The target is a methyltransferase small domain-containing protein: MRPLPRSSAGSSPSDHGAEAGEASKVGAHLVGRHGEVGECEFTMFGRQWHLLPEVFAPAHTDSTQLFTRWLPFPVGGTFLEMGCGAGVTAVTAALEGCARVTAADINPQAVRNTRLNAARHGVADRVEAVRSDLFDALDPGARFDVVFWNSNVVHAPADFAYTRGLEHAVFDRDYAAHRRYVRDGLARLSGSGRLFLGFNSLGDTARLDAAVAQAGARITEHATLTNRASDVPVAFRLMEITR

The starting design is a 65-residue minibinder: SKKEKLEKLNKEFKEEFNKLLAEQKELREQGIPGKMPEFKKVVKEMVDLVEKYVEEMEKIKKEKN

The two are predicted to dock like this:
Amino acid sequence: MRPLPRSSAGSSPSDHGAEAGEASKVGAHLVGRHGEVGECEFTMFGRQWHLLPEVFAPAHTDSTQLFTRWLPFPVGGTFLEMGCGAGVTAVTAALEGCARVTAADINPQAVRNTRLNAARHGVADRVEAVRSDLFDALDPGARFDVVFWNSNVVHAPADFAYTRGLEHAVFDRDYAAHRRYVRDGLARLSGSGRLFLGFNSLGDTARLDAAVAQAGARITEHATLTNRASDVPVAFRLMEITR
Amino acid sequence: SKKEKLEKLNKEFKEEFNKLLAEQKELREQGIPGKMPEFKKVVKEMVDLVEKYVEEMEKIKKEKN
Repeated sequence: MRPLPRSSAGSSPSDHGAEAGEASKVGAHLVGRHGEVGECEFTMFGRQWHLLPEVFAPAHTDSTQLFTRWLPFPVGGTFLEMGCGAGVTAVTAALEGCARVTAADINPQAVRNTRLNAARHGVADRVEAVRSDLFDALDPGARFDVVFWNSNVVHAPADFAYTRGLEHAVFDRDYAAHRRYVRDGLARLSGSGRLFLGFNSLGDTARLDAAVAQAGARITEHATLTNRASDVPVAFRLMEITR
Repeated sequence: SKKEKLEKLNKEFKEEFNKLLAEQKELREQGIPGKMPEFKKVVKEMVDLVEKYVEEMEKIKKEKN
């Protein structure tokens, strides 16, 4: 007779297999670290930025700074960011000369935070922040010159329960959002539009490759850098997706 | 004109927003941390002001010239 059954309700990402467990443990650590601090501002690119509760703090990782520097912002054109967070990349796109910027996030606090930072940096009239599950709330006829998502790279199993807004910045349940982004992102490009994905070595490369193949697309590495200053080295990769 | 209305709105918004930024700075100089109700109230006022600005900007953009 087996021992009493364990409760599996509300399981944490660290409850899953050894290799997936390491990425899930790093993901859970990042969420816990951000939840410990009452940060309300941070510095990046020589500017001060507001940080609202339950919004991922970009200063705790290199991804925002690296991807923002690497992106080919379409001067005079249109830029769309999925998962805009505190808005650093979206606001920087406007400051670098994009005529119109759309910033989307499923977390309503991220939308408020992006609007606040767009106002702080004098680009509120060019940055439209919207609450959206990826493309769902966007005008279906809208097309963009550059589309970017600094993705929530850590795989979480299908039964993962999101209990905090921060978790949406780290975990992708069943990698469903990555599959949707690849498929639907290509459809939202303007005639010369380009689709980018922020990725890293904590991500599930096999699931990403499968999503790209399912969309009949190709993926290449636009830029990369390995940060070895942290306890766990992370290879940051800006990927480009093409048909 | 829409351009003149947007310029006026932007100017008025920047003036009001900068007053809130100055209030936030003063709280910080007094040593009031970001978790305290006084600081959170100013941040909420900033958020509300920005939401109002976004609504007003969209109204003007939808007007016929």

The site centres on a target helix, where Leu116 and Ala119 form a nonpolar patch among Arg112, Arg115 and Arg120. Strands supply Glu41 and His50, and loops supply Cys40, Leu52, Ala124 and Asp125. The binder meets this surface with two helices. All structures and binding outcomes here come from computed models of the complex, and none is measured.

## Step 1: p.Arg28Val

Set against the starting design, p.Arg28Val is predicted to bind far more weakly. Arg28, on the binder's first helix, forms a salt bridge with target Glu41. Valine is short and uncharged, so it cannot replace that pairing, which may be why the variant has no reliable placement on the target.

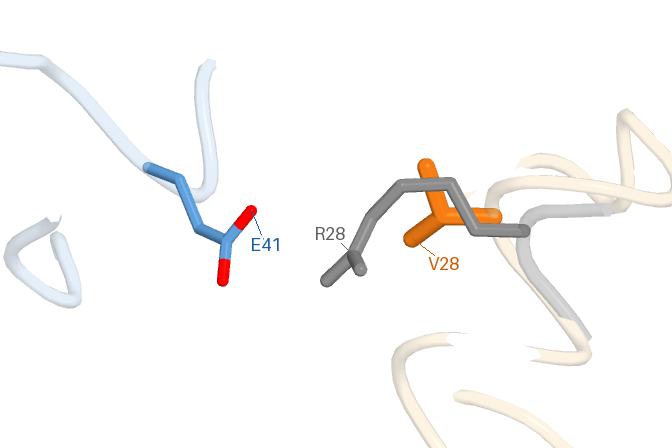
The p.Arg28Val variant laid onto the earlier pose, with the old side chain gray, the new one orange and target Glu41 blue. Dashes in these pictures mark polar contacts in a single prediction; the text goes by what most predictions agree on, which may be fewer bonds.

## Step 2: p.Gln24Ala

With p.Gln24Ala, binding is expected to fall far below that of the start. Gln24, on the binder's first helix, only grazes target Glu41 and His50, yet with alanine the arrangement of the complex becomes uncertain. Such light contacts do not explain so large a loss.

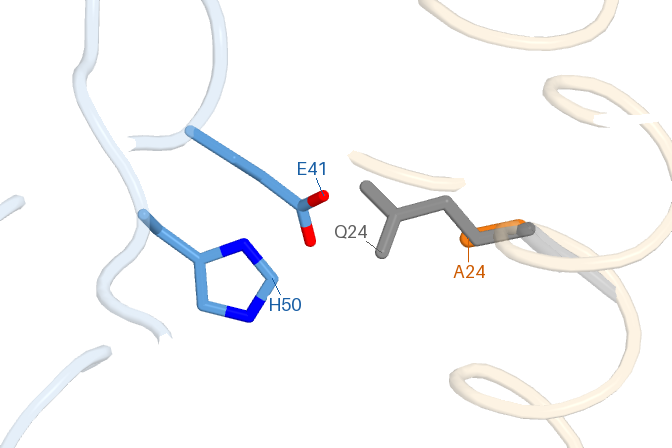
The p.Gln24Ala variant laid onto the earlier pose, beside target Glu41 and His50.

## Step 3: p.Arg28His

The swap p.Arg28His pushes predicted binding sharply downward. No dependable complex emerges to replace the one with a salt bridge to target Glu41. Histidine is polar, but it is shorter than arginine and mostly neutral, so like valine it probably lacks the necessary reach and charge.

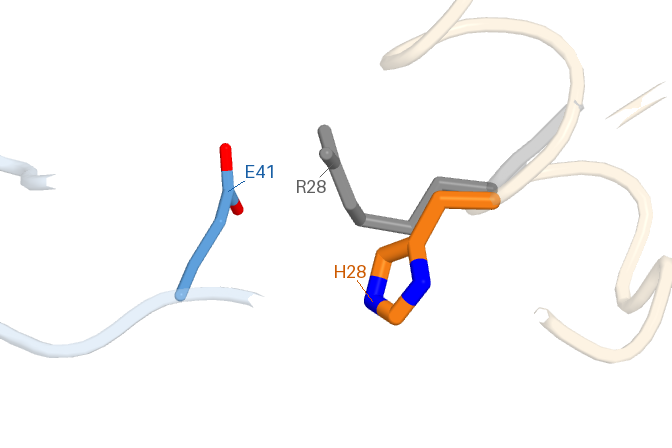
The p.Arg28His variant overlaid on the earlier pose, with target Glu41.

## Step 4: p.Glu51Leu

Compared with the start, p.Glu51Leu has far inferior modelled binding. Glu51, on the binder's second helix, forms a salt bridge with target Arg115, whereas the leucine variant cannot be placed with confidence. A nonpolar side chain plausibly makes a poor neighbour for the charged ends of the target's arginines.

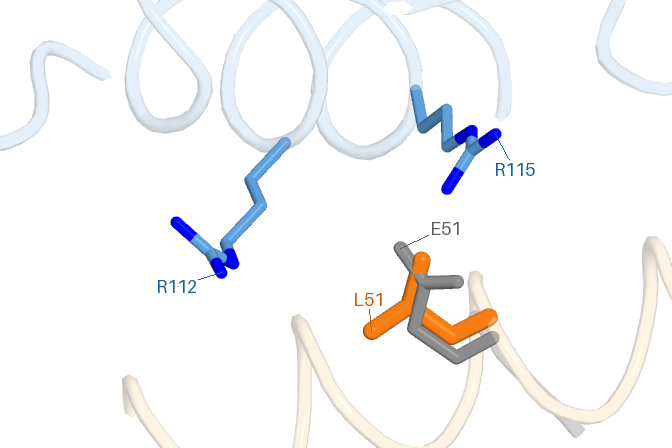
The p.Glu51Leu variant laid onto the earlier pose, near target Arg112 and Arg115.

## Step 5: p.Phe17Leu

Once p.Phe17Leu is made, binding is expected to decrease relative to the start. Phe17, on the binder's first helix, lies across target Leu116, Ala119 and Arg120. Leucine keeps the nonpolar character but leaves the docking uncertain, which suggests that the breadth of the flat ring matters on this patch.

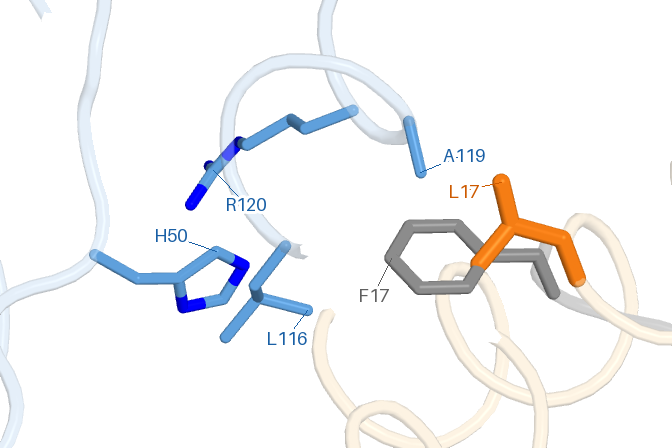
The p.Phe17Leu swap with target His50, Leu116, Ala119 and Arg120.

## Step 6: p.Val50Ala

In the prediction, p.Val50Ala drives binding steeply downward. Val50, on the binder's second helix, nestles against target Arg115, Leu116 and Ala119. The alanine variant has no well-defined position on the target, perhaps because the missing methyl groups leave a gap where the helices meet.

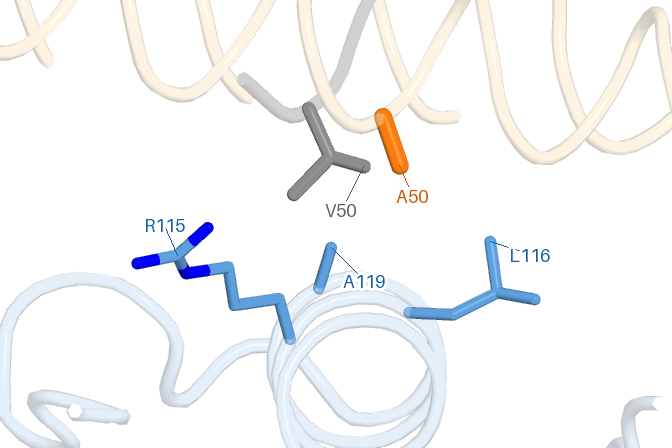
The p.Val50Ala swap with target Arg115, Leu116 and Ala119.

## Step 7: p.Tyr53Ile

The p.Tyr53Ile variant is set against the start, and its computed binding is far poorer. Tyr53, on the binder's second helix, rests against Ala124 in a target loop. Isoleucine may be too short and differently shaped to do the same, although the variant's complex is too uncertain to show its contacts.

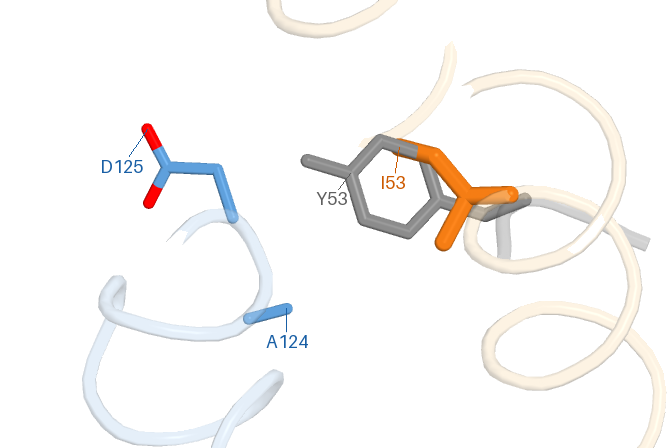
The p.Tyr53Ile variant overlaid on the earlier pose, with target Ala124 and Asp125.

## Step 8: p.Met57Arg

With p.Met57Arg, binding is expected to increase greatly over the start. Met57, on the binder's second helix, leans on target Asp125, while arginine makes a hydrogen bond to the backbone of target Ala124. A long, positively charged hydrogen-bond donor seems well suited to a loop offering backbone oxygens and a nearby acid.

Contacts shift elsewhere too. Binder Leu21 now meets target Arg120, binder Gln24 hydrogen-bonds to target His50, and binder Phe39 reaches target Glu41. Meanwhile binder Met46 and Val47 lose touch with target His50 and Arg112, respectively. The gain may therefore reflect a wider reseating as well as the new bond. The swap is carried forward in the best design so far.

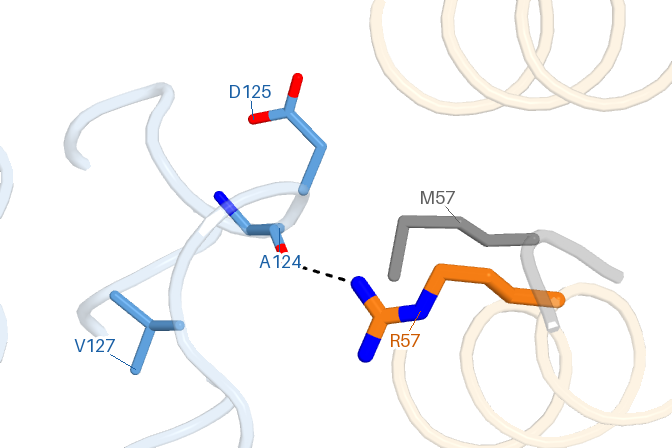
The p.Met57Arg swap with target Ala124, Asp125 and Val127.

## Step 9: p.Val54Arg

Adding p.Val54Arg sends predicted binding far below that of the best design so far. Val54, on the binder's second helix, sits against target Arg115, and the arginine variant yields no trustworthy complex. Crowding and repulsion between positive charges are both likely causes.

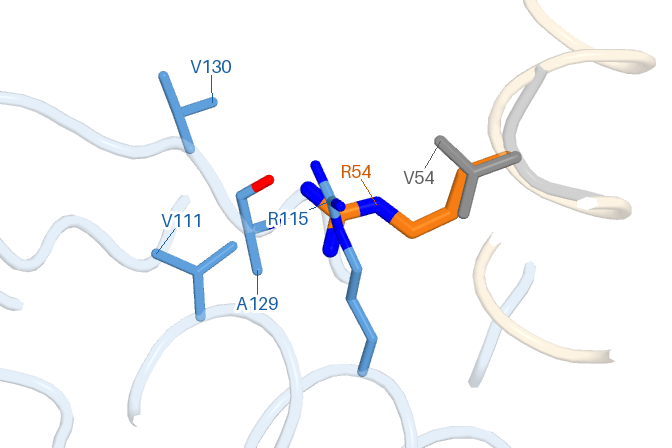
The p.Val54Arg variant laid onto the earlier pose, with target Val111, Arg115, Ala129 and Val130.

## Step 10: p.Glu51Asp

Set against the best design so far, p.Glu51Asp is about equal in predicted binding. Binder Glu51 now pairs with target Arg112, and aspartate keeps that salt bridge, while binder Met46 regains contact with target His50. Taken with the leucine result, this suggests that charge matters more than length here. Glutamate is retained.

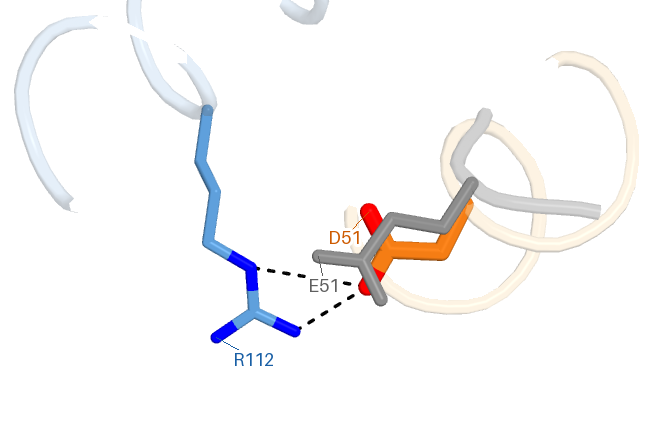
The p.Glu51Asp swap with target Arg112.

## Step 11: p.Phe17Met

Once p.Phe17Met is introduced, binding is expected to drop a long way. Where the binder's phenylalanine covers target Leu116, Ala119 and Arg120, methionine merely brushes Ala119. Binder Gln24 also loses its hydrogen bond to target His50, although binder Met46 gains contact with that histidine. As with leucine, a nonpolar chain appears to be a poor substitute for the ring.

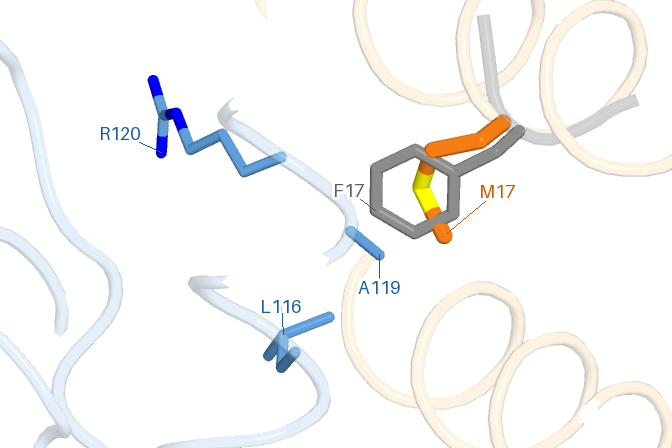
The p.Phe17Met swap with target Leu116, Ala119 and Arg120.

## Step 12: p.Arg28Pro

The swap p.Arg28Pro pushes modelled binding strongly downward. Binder Arg28 still pairs with target Glu41, despite lying near the like charge of target Arg120, and with proline the binder's placement is unresolved. Proline can distort a helix, but loss of the salt bridge is the simplest explanation that also covers valine and histidine.

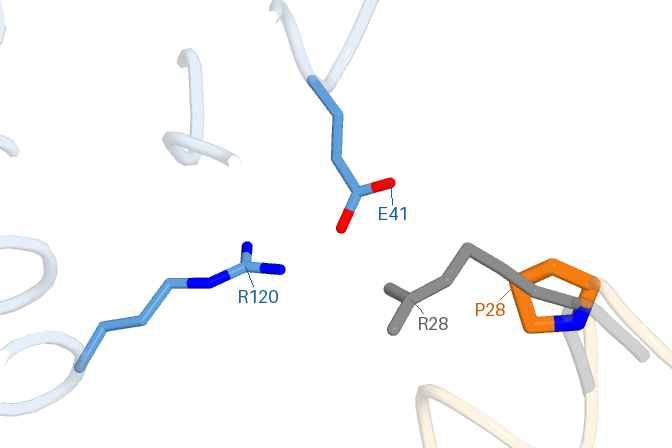
The p.Arg28Pro variant overlaid on the earlier pose, with target Glu41 and Arg120.

## Step 13: p.Val47Gln

When p.Val47Gln is compared with the best design so far, its predicted binding is far inferior. At this position on the binder's second helix, both valine and glutamine contact target Leu52, though the variant loses the contact between binder Phe39 and target Glu41. A polar amide may be costly beside leucine, but the contacts do not clearly account for the size of the drop.

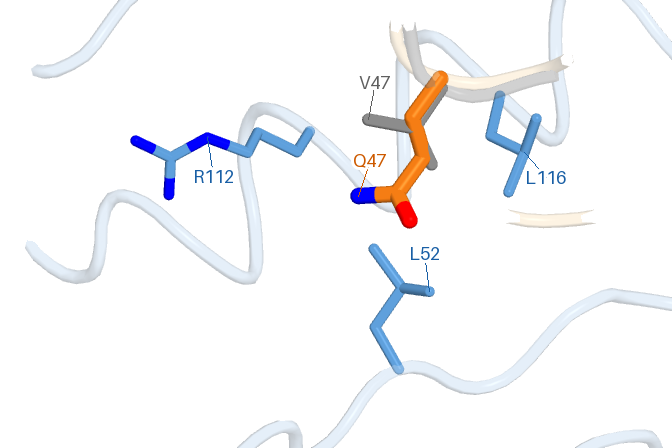
The p.Val47Gln swap with target Leu52, Arg112 and Leu116.

## Step 14: p.Phe39Tyr

With p.Phe39Tyr, binding is expected to increase. Phe39, on the binder's second helix, lies against target Cys40 and Glu41. Tyrosine keeps the Cys40 contact and hydrogen-bonds to Glu41, so the gain probably comes from adding a hydroxyl while preserving the ring. Binder Lys61 also comes near target Arg100, a potentially repulsive pairing. Tyr39 joins Arg57 in the best design so far.

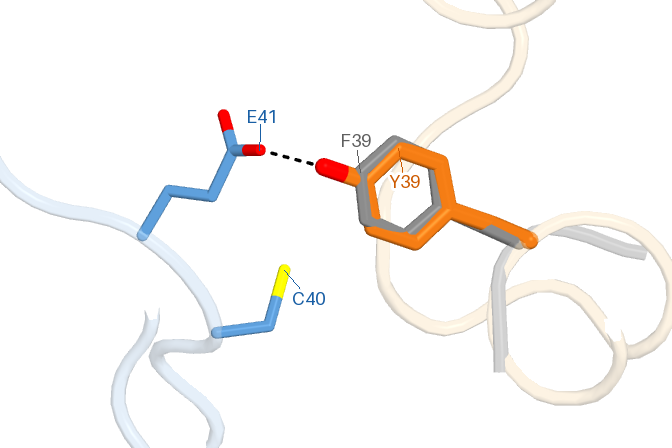
The p.Phe39Tyr swap with target Cys40 and Glu41.

## Step 15: p.Glu58Gln

The swap p.Glu58Gln moves predicted binding essentially nowhere. Glu58, on the binder's second helix, lies near the like charge of target Glu128, whereas glutamine makes no lasting target contact. Binder Arg57 also gains a hydrogen bond to the backbone of target Asp125. Both changes look helpful, so the contacts leave the level result unexplained. The swap is not kept.

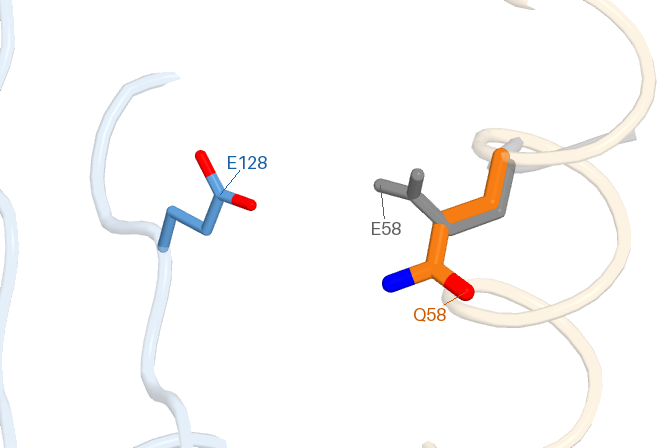
The p.Glu58Gln swap with target Glu128.

## Step 16: p.Arg57Val

Set against the best design so far, p.Arg57Val has weaker computed binding. The hydrogen bond from binder Arg57 to the backbone of target Ala124 disappears, and valine finds no consistent partner. Since arginine also outranks methionine, this position seems to reward a side chain that both reaches the loop and donates a hydrogen bond. Arginine stays.

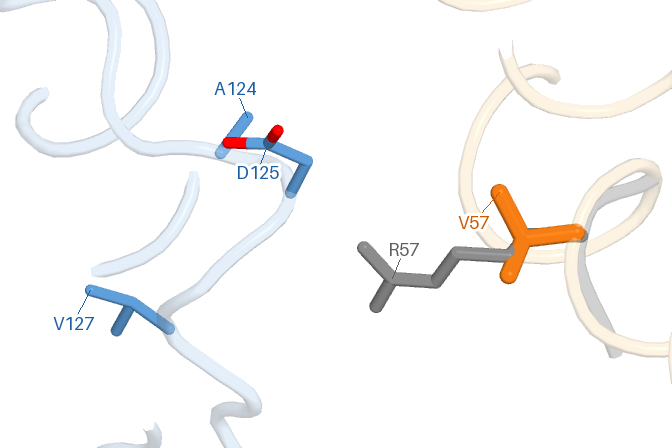
The p.Arg57Val swap with target Ala124, Asp125 and Val127.

## Step 17: p.Gln24Val

Once p.Gln24Val is made, binding is expected to rise above that of the best design so far. Binder Gln24 by now hydrogen-bonds to target Glu41 and His50, while valine only skims them, so the contacts do not explain the gain. Valine might supply bulk that alanine lacks without the cost of stripping water from an amide, although alanine was tried in a different background. The swap is carried forward.

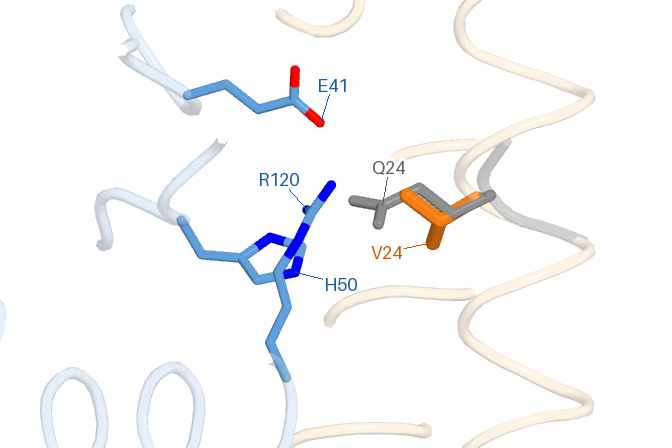
The p.Gln24Val swap with target Glu41, His50 and Arg120.

## The resulting design

The best design overall carries p.Gln24Val/p.Phe39Tyr/p.Met57Arg. Its interface is modelled with confidence, and it is predicted to bind far better than the start.

Its sequence is: SKKEKLEKLNKEFKEEFNKLLAEVKELREQGIPGKMPEYKKVVKEMVDLVEKYVEEREKIKKEKN

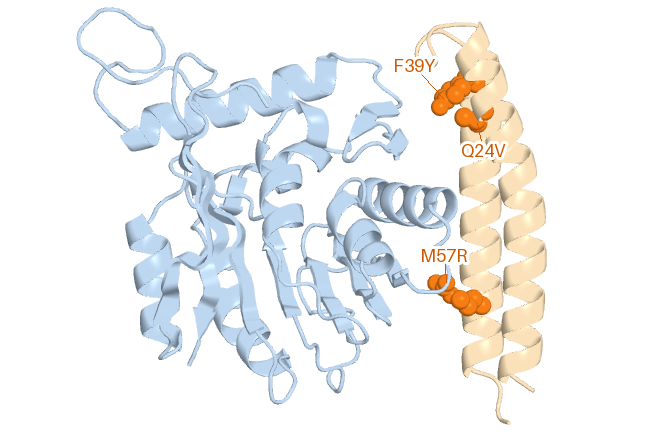
The whole final complex, with the target pale blue, the binder pale orange and the side chains of p.Gln24Val/p.Phe39Tyr/p.Met57Arg as orange spheres.

## What this target wants from a binder

The predictions favor a closely fitted nonpolar centre. On the binder, that means an aromatic ring at position 17 over target Leu116, Ala119 and Arg120, and compact valines at position 47 against target Leu52 and at 50 and 54 against target Arg115. Binder Phe13, Leu21 and Met46 add further contacts, though none was varied.

Around that centre, they favor side chains that reach specific partners. Binder Arg28 offers a positive charge to target Glu41, and binder Tyr39 offers it a hydrogen bond. At target Ala124, binder Tyr53 supplies a ring and binder Arg57 a bond to the backbone. Binder position 24 does best with valine among the residues tried. Either acid serves at binder position 51, although its salt bridge is not among the final design's contacts.

The predictions disfavor replacing the binder's rings at 17 or 53 with nonaromatic chains, shrinking 24 or 50 to alanine, and removing the charge at 28, 51 or 57. They also count against glutamine at 47 and against arginine at 54, where the binder already faces a positive charge on the target.